The starting design was a nanobody (VHH) that sat against a mainly helical surface of its target, a DUF4351 domain-containing protein from a Gemmatimonadota bacterium, and made most of its contacts through CDR2. All structures were computed rather than measured, as was every verdict on whether a mutation strengthened, weakened or maintained binding.

Target sequence: MWERVSEIRDQVHRDGVRKGREQGLEQGRAQGRRAEGRALVGRLATRKFGAETAEQLSRVLEDIADPERLAEVADAIIDCDSDAELFARVEG

Starting design: QVQLQESGGGLVQPGGSLRLSCTASESSFIILIWGWYRQISGKERELVARIFIRFEYPDYSDSVKGRFTITRDNTKNTVYLQMNSLKRGDTAVYYCNARVRVGSSYEDIWGQGTQVTVSS

Computed backbone of the complex, before any changes:
């Protein structure tokens, strides 16, 4: 009984360390995916509308964490014919 | 709750100028788009000018480009519409509009409107 309590304590500690490490790795992967998405969107905006428009867009890209939202911005870059239309789609 | 207070409308001769002001009440919201629409009698409300705040980008309808200028005074929480070279066709009720973010939600807030009349 009492030896079992010590074993349970050790197992709980090891599980806590493992879960903390897994959470840190997942947070790092999510941050990397967002950074890659923002970089791709920035490159698309630069190629279609130029560096000034891409810089203006980047001010809001840092706040976009959702990969689906970043994909919508990429679609807007492809679809829109002007900076104003793009900014309305992104802020709309 | 956000409220927009407009001022500066009135009667002016063709070729004259007016400046409209719109002040937002104190709030914990973020204004994303701030600008002016107008409703000419018998027509649908139409865009006049707006600022995409985070992009620092003013956007004008074709009918007012070169004549109207939208500016913002962040210290007074106010947006202005300077209207020069006014024409009879600019006669309308002008509405201030703000698209705001409250938490994860978006809302459009409208002012009460101010009459601009261009007549000799």
């Amino acid at each position: 009984m009492w030896e079992r309590v010590s074993e349970i304590r050790d197992q709980v500690h090891r599980d806590g360390v493992r879960k903390g490490r897994e959470q840190g790795l997942e947070q790092g992967r999510a941050q990397g995916r967002r950074a890659e998405g923002r970089a791709l969107v920035g490159r698309l905006a630069t190629r279609k509308f130029g560096a000034e428009t891409a810089e203006q867009l980047s001010r809001v890209l840092e706040d976009i964490a959702d990969p689906e939202r970043l994909a919508e911005v990429a679609d807007a870059i492809i679809d829109c014919d002007s900076d104003a239309e793009l900014f309305a789609r992104v802020e709309g | 709750q956000v409220q927009l207070q407009e001022s500066g409308g009135g009667l002016v001769q063709p070729g004259g100028s007016l400046r409209l002001s719109c002040t937002a009440s104190e709030s914990s919201f973020i204004i994303l788009i701030w600008g002016w629409y107008r409703q000419i009698s018998g027509k649908e409300r139409e865009l006049v000018a707006r600022i995409f705040i985070r992009f620092e980008y003013p956007d004008y309808s074709d009918s007012v480009k070169g004549r109207f200028t939208i500016t913002r005074d962040n210290t007074k929480n106010t947006v202005y519409l300077q209207m020069n070279s006014l024409k009879r066709g600019d006669t309308a009720v002008y509405y201030c509009n703000a698209r705001v973010r409250v938490g994860s939600s978006y809302e459009d807030i409208w002012g009460q409107g101010t009459q601009v009349t261009v007549s000799s």

Residues were numbered sequentially along each chain, not by an antibody scheme. In CDR2, F52 rested on target F87 and A88, Y57 on target D83, A84 and F87, and F55 on target Q56, L57, V60, F87, V90 and E91. Binder R54 lay against target V60 and formed a salt bridge with target E91, while binder E56 paired with target R59. In CDR1, L32 and I33 also leaned on target E91, and R99 of CDR3 hydrogen-bonded to the backbone of the target's terminal G92. Each candidate carried several binder mutations and was compared with the working design, the best found up to that point.

The first candidate, L32T+I33N+R54S, was predicted to be severely damaging. It made both hydrophobic CDR1 side chains beside target E91 polar and removed the arginine that paired with that glutamate. No reliable pose emerged, so these losses could not be weighed separately.

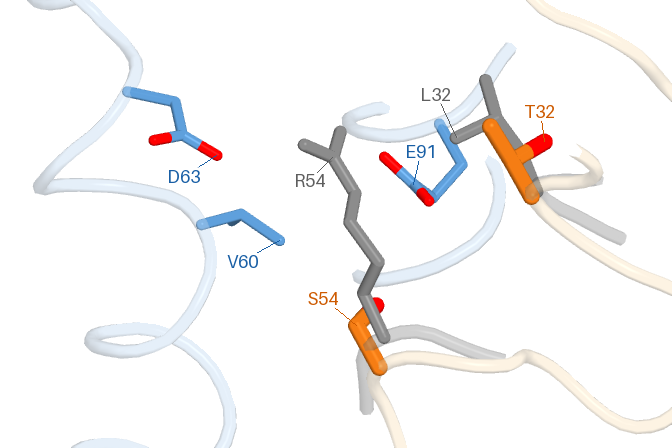
R54S and L32T laid onto the working design's pose near target V60, D63 and E91, with old side chains in gray, new ones in orange and target residues in blue. Throughout, dashed lines are the polar contacts of just the one model drawn; the text follows the consensus of the predictions, so the two can differ.

F29Y+V100I+Y106K was predicted to be advantageous and became the working design. Position 29 in CDR1 and position 100 in CDR3 had no stable contact before or after. Y106, also in CDR3, had none either, but the lysine hydrogen-bonded to the backbone of target E91. A flexible, positive side chain plausibly suited this acidic end of the target, despite lying near the like charge of target R69, although its contribution was not isolated.

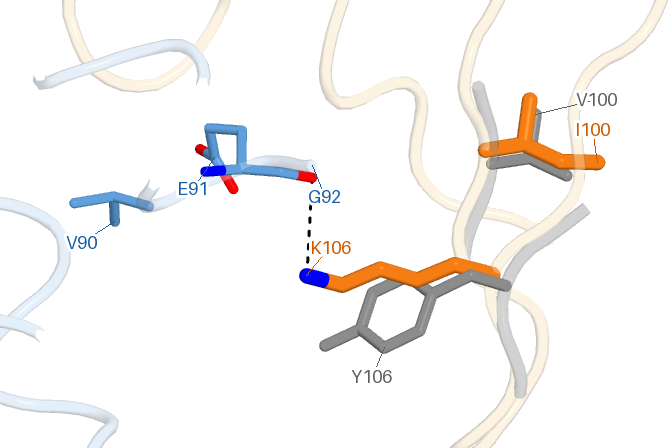
Y106K and V100I with target V90, E91 and G92.

For F52W+Y57Q+D59V, the prediction was heavy damage, with no dependable placement on the target. Binder F52 and Y57 had both covered target A84 and F87, and binder D59 had touched that same alanine. Enlarging one ring while replacing the other with a polar amide may have spoiled the fit to this largely nonpolar patch.

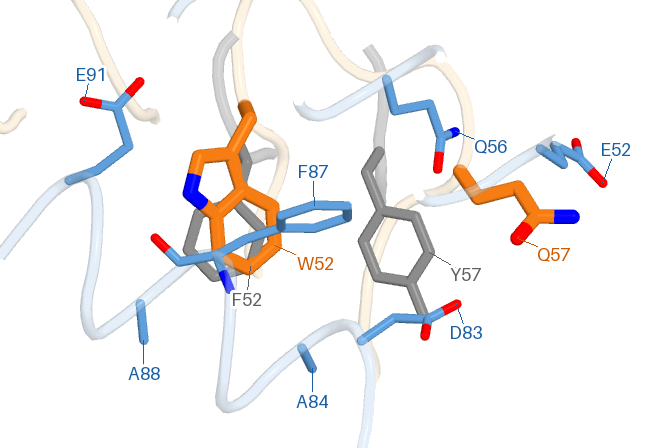
F52W and Y57Q superimposed on the working design's pose, with target residues including D83, A84, F87 and A88.

I33V+R50K+R54K was likewise predicted to be very damaging. The substitutions were conservative, yet the complex could not be modelled with confidence. Binder I33 had rested on target E91, R50 had only grazed target A88, and R54 had reached target V60 and E91. Lysine kept the charge but lacked arginine's length and flat, hydrogen-bonding guanidinium group, which may have mattered at position 54.

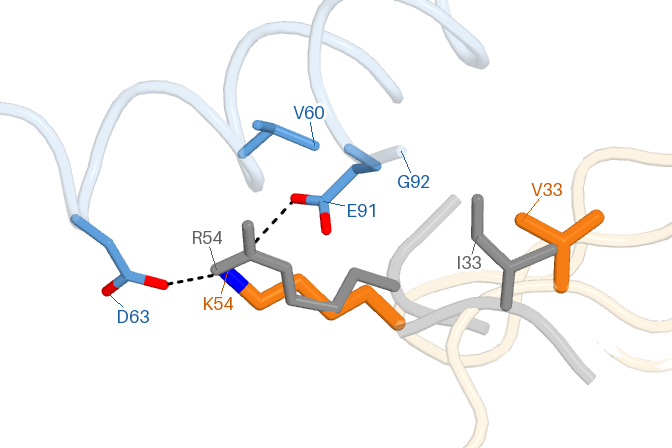
R54K and I33V beside target V60, D63, E91 and G92.

With R54F+K106R, predicted binding suffered severe damage and the pose became uncertain. Phenylalanine could in principle cover target V60, but could not form a salt bridge with target E91. The accompanying arginine stayed positive while altering the group that had bonded to that glutamate's backbone.

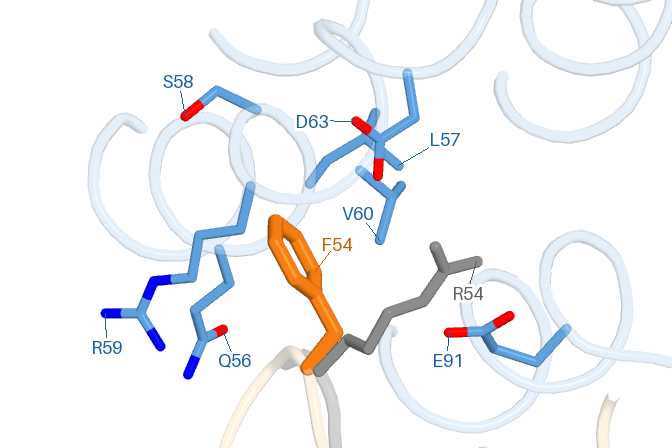
R54F placed on the working design's pose among target residues including R59, V60, D63 and E91.

L32A+E56D+Y57L was predicted to be highly damaging and gave no trustworthy complex. Each mutation shortened a contacting side chain: L32 at target E91, E56 at target R59, and Y57 across target D83, A84 and F87. Leucine remained hydrophobic but may have been a poor substitute for a broad, flat ring.

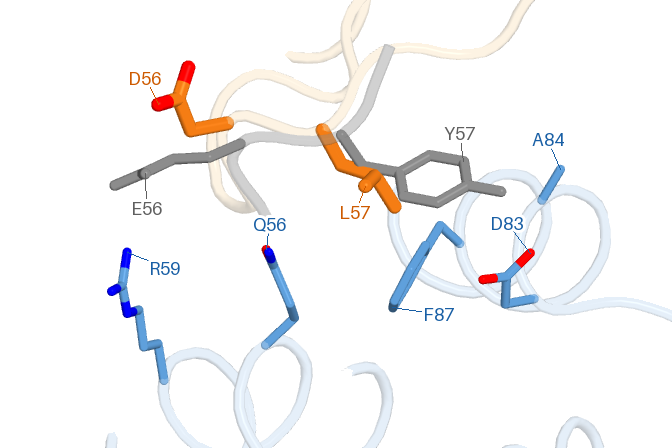
Y57L and E56D with target Q56, R59, D83, A84 and F87.

The pair E56G+K106Y was predicted to do major damage. Glycine removed the binder's salt bridge to target R59, while tyrosine restored the starting residue at 106, which had lacked the lysine's bond to the backbone of target E91. No convincing pose was found, and the share of each mutation remained open.

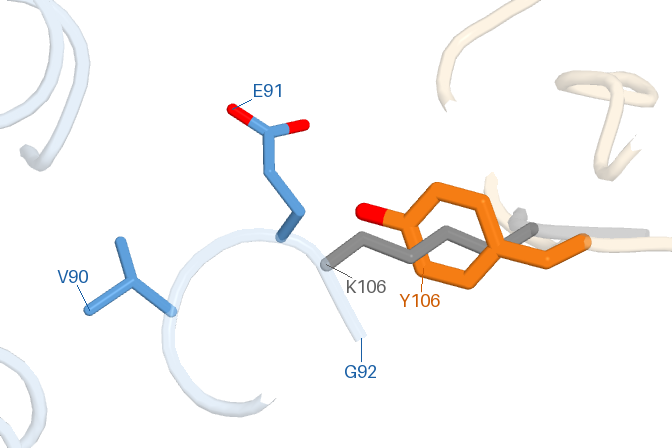
K106Y next to target V90, E91 and G92.

F55W+E56Q+Y57I, spanning consecutive CDR2 positions, was predicted to be strongly damaging and left the nanobody without a settled position. F55 had already fitted among target L57, V60, F87 and V90, so tryptophan may have crowded the site. Alongside it, glutamine neutralized the partner of target R59, and isoleucine replaced the ring lying on target F87.

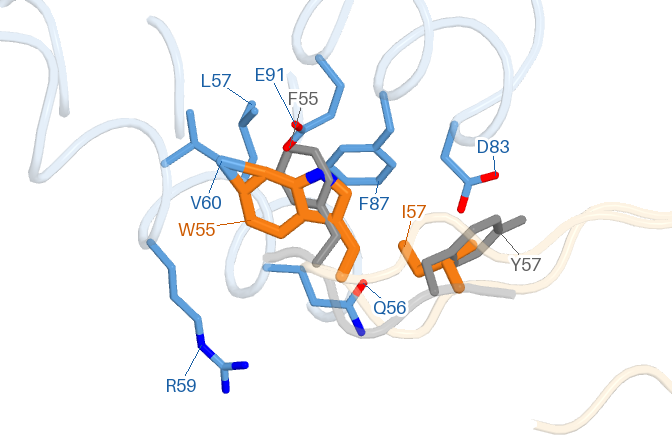
F55W and Y57I among target residues including Q56, L57, V60, D83 and F87.

F52I+Y57F+K106A also brought a large predicted penalty, and no clear binding mode. Isoleucine removed a ring from target A84, F87 and A88, and alanine could not reproduce the lysine's hydrogen bond to target E91. Y57F deleted only a hydroxyl, but in this company its own effect could not be read.

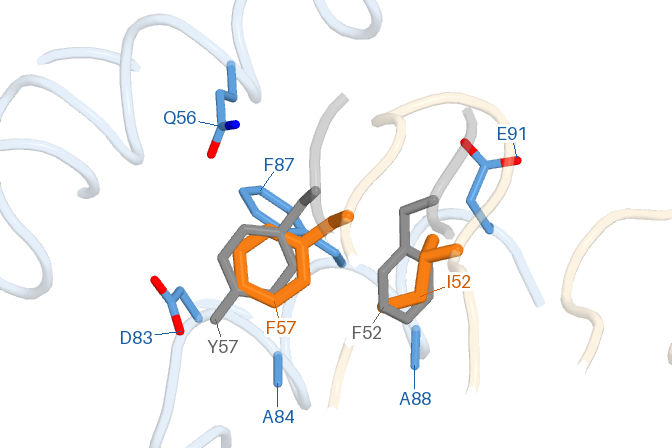
F52I and Y57F facing target Q56, D83, A84, F87, A88 and E91.

Replacing three arginines in R50S+R54Q+R99N was predicted to be severely damaging, with no credible pose. R50 had only brushed target A88, and R99 target E91 and G92, whereas R54 had held a salt bridge to target E91. Losing that pairing, or so much positive charge near an acidic surface, was a plausible cause.

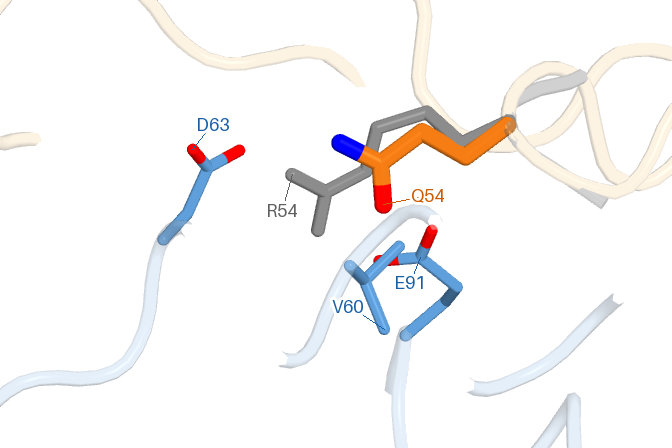
R54Q overlaid on the working design's pose near target V60, D63 and E91.

F52I+F55W+Y57D was predicted to be deeply damaging, and no reliable complex was obtained. It altered all the CDR2 rings gathered around target F87. The aspartate also put a negative charge where tyrosine had touched target D83, so repulsion may have compounded the change in shape.

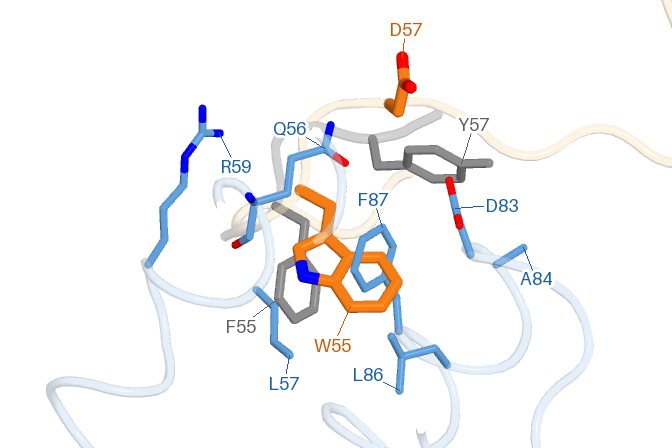
F55W and Y57D laid onto the working design's pose, with target residues including L57, D83, A84 and F87.

Severe damage was predicted for I33E+F55M, whose placement was again unresolved. Glutamate replaced a hydrophobic CDR1 residue that had rested on target E91, potentially bringing like charges together. Methionine kept position 55 nonpolar opposite target V60 and F87, and could not be blamed separately.

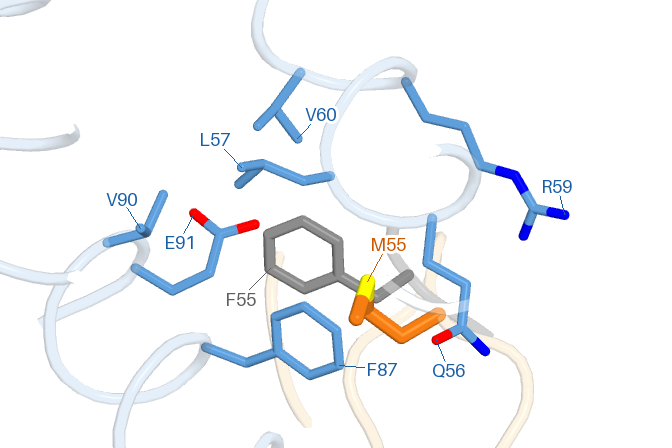
F55M set on the working design's pose among target residues including L57, V60, F87 and V90.

R54W+Y57N+K106R was predicted to be very damaging and yielded no dependable pose. Tryptophan offered bulk near target V60 but no charge for target E91, and asparagine was probably too small and polar to cover target A84 and F87. As before, arginine at 106 was tested only alongside the loss of R54.

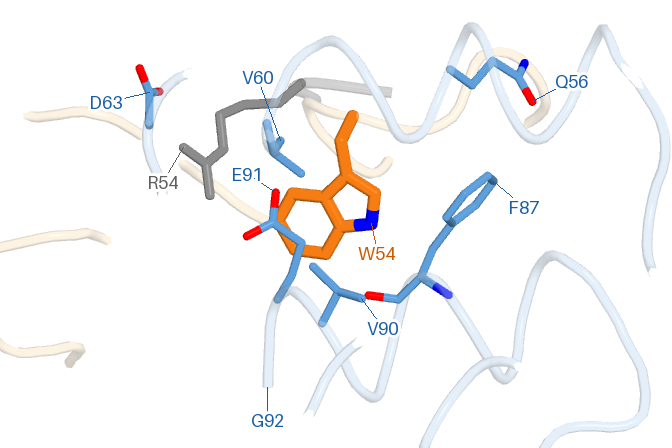
R54W superimposed on the working design's pose, with target residues including V60, D63, F87 and E91.

The combination R54Y+Y57N+R99E was also judged highly damaging to predicted binding, and the nanobody could not be placed with confidence. Besides removing the salt bridge to target E91 and the ring on target F87, it reversed the charge of a CDR3 residue near target E91 and G92, where an acid was likely unwelcome.

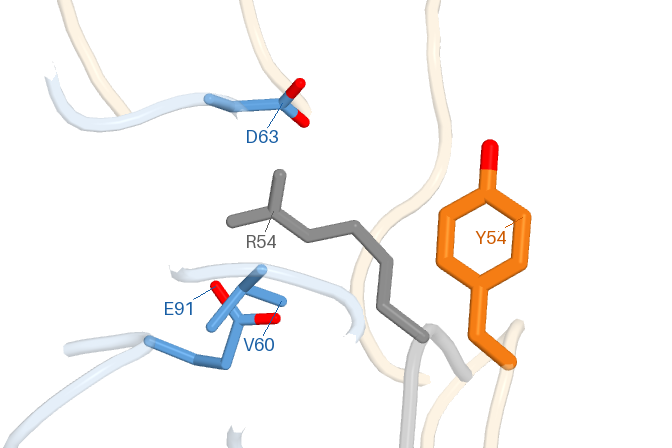
R54Y overlaid on the working design's pose beside target V60, D63 and E91.

F55A+P58L was predicted to be advantageous and was adopted as the working design. Alanine gave up the phenylalanine's contacts with target L57, V60, V90 and E91, kept those with target Q56 and F87, and formed a backbone hydrogen bond to target R59. Position 58 had no stable contact as either residue.

The surrounding interface rearranged. Binder Y57 gained contact with target Q56 and a hydrogen bond to the backbone of target A84, while R54 exchanged its salt bridge to target E91 for one to target D63. Binder L32 left target E91, and F52 left target A84. Removing a bulky ring and a rigid proline may have let CDR2 settle differently against the helices, though neither mutation could be credited alone.

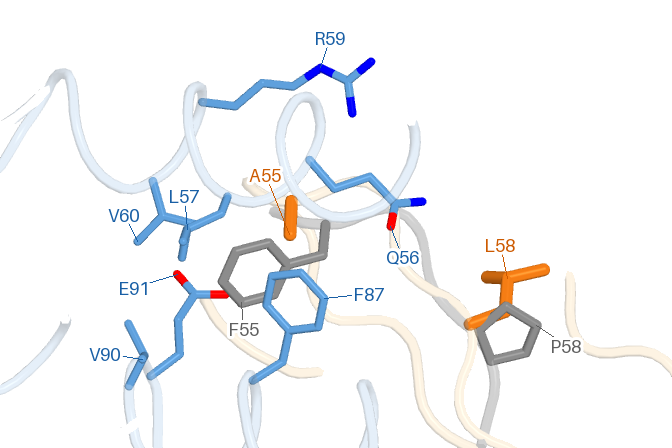
F55A and P58L with target residues including Q56, R59, V60 and F87.

Against this new background, R54K+E56I+R99L was predicted to be severely damaging, and no firm pose remained. R54 had lain along target R59 and V60 to reach target D63, a span that lysine may have matched poorly. Isoleucine removed binder E56's charge pairing with target R59, and leucine removed a positive charge near target E91 and G92.

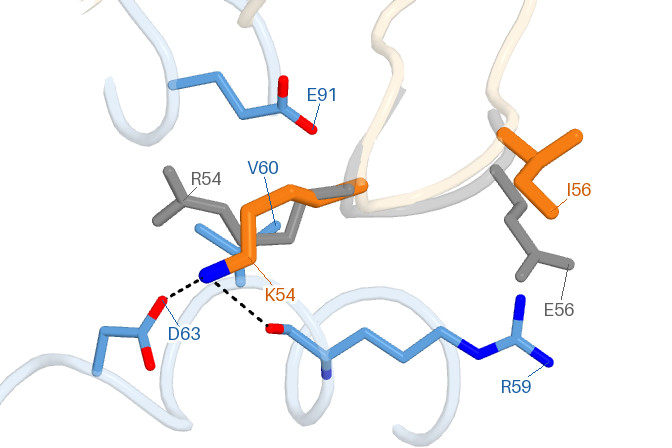
R54K and E56I near target R59, V60, D63 and E91.

I33L+R50G carried a prediction of major damage. Binder I33 had only skimmed target E91 and G92, and R50 target A88; neither replacement kept a stable contact. Such small losses did not explain the size of the effect, although these residues may have helped support the binding loops.

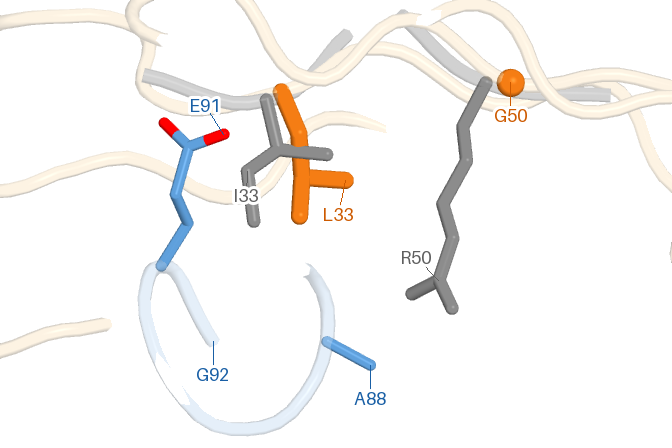
I33L and R50G with target A88, E91 and G92.

I30T+W34M+E56G was predicted to be advantageous and became the working design. The two CDR1 positions made no stable contact before or after. Glycine lost the glutamate's packing and salt bridge with target R59 but preserved the backbone hydrogen bond to target Q56. The salt bridge was therefore dispensable here, even though E56G had been part of a damaging pair earlier. In this model, binder R54 also reached target E62 and the backbone of target R59. Glycine's flexibility may have helped, but the CDR1 mutations could also have contributed.

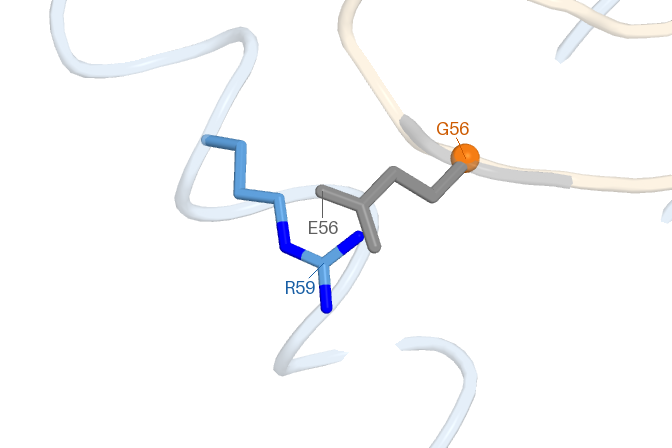
E56G beside target R59.

F52I+R54S+D59K was predicted to be heavily damaging and produced no reliable pose. Serine could not replace R54's salt bridges to target E62 and D63, and isoleucine removed the ring resting on target F87, A88 and E91. Binder D59 had only glanced target A84, so its charge reversal was harder to interpret.

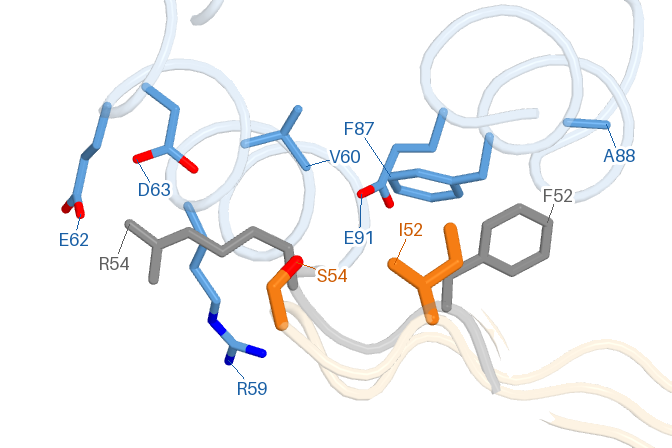
R54S and F52I laid onto the working design's pose, with target residues including V60, E62, D63, F87 and A88.

The best design overall thus combined F29Y+V100I+Y106K, F55A+P58L and I30T+W34M+E56G. Its predicted binding was far better than that of the starting design, and its interface was modelled with moderate confidence.

Final design: QVQLQESGGGLVQPGGSLRLSCTASESSYTILIMGWYRQISGKERELVARIFIRAGYLDYSDSVKGRFTITRDNTKNTVYLQMNSLKRGDTAVYYCNARIRVGSSKEDIWGQGTQVTVSS

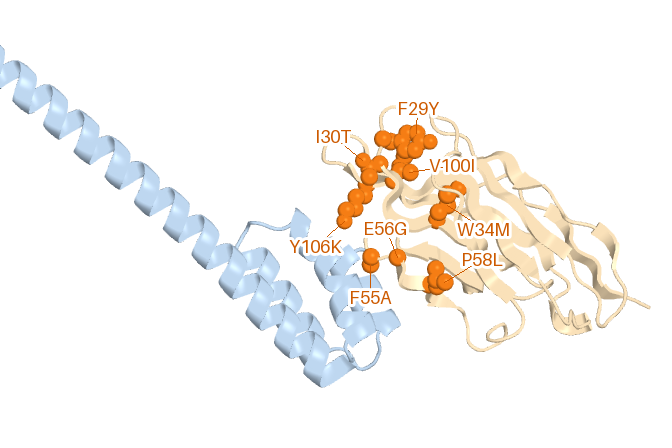
The whole final complex, with the target in pale blue, the binder in pale orange and side chains that differ from the start as orange spheres.

Taken together, the predictions favored a binder whose CDR2 carried the interface. They favored phenylalanine at 52 against target F87, A88 and E91, and tyrosine at 57 across target Q56, D83, A84 and F87, with a hydrogen bond to the target backbone at A84. At 54 they favored arginine, long enough to lie along target R59 and V60 and pair with target E62 and D63. Small residues suited 55 and 56, where the binder's backbone bonded to target R59 and Q56, and lysine at 106 in CDR3 supplied a hydrogen bond to the backbone of target G92.

The predictions argued against replacing F52, R54 or Y57, even conservatively, against enlarging position 55, and against placing acids near target D83 or E91. Candidates that changed K106, or the lightly contacting I33, R50 and R99, also fared badly. Because no mutation was tested alone, these preferences remained inferences from combinations.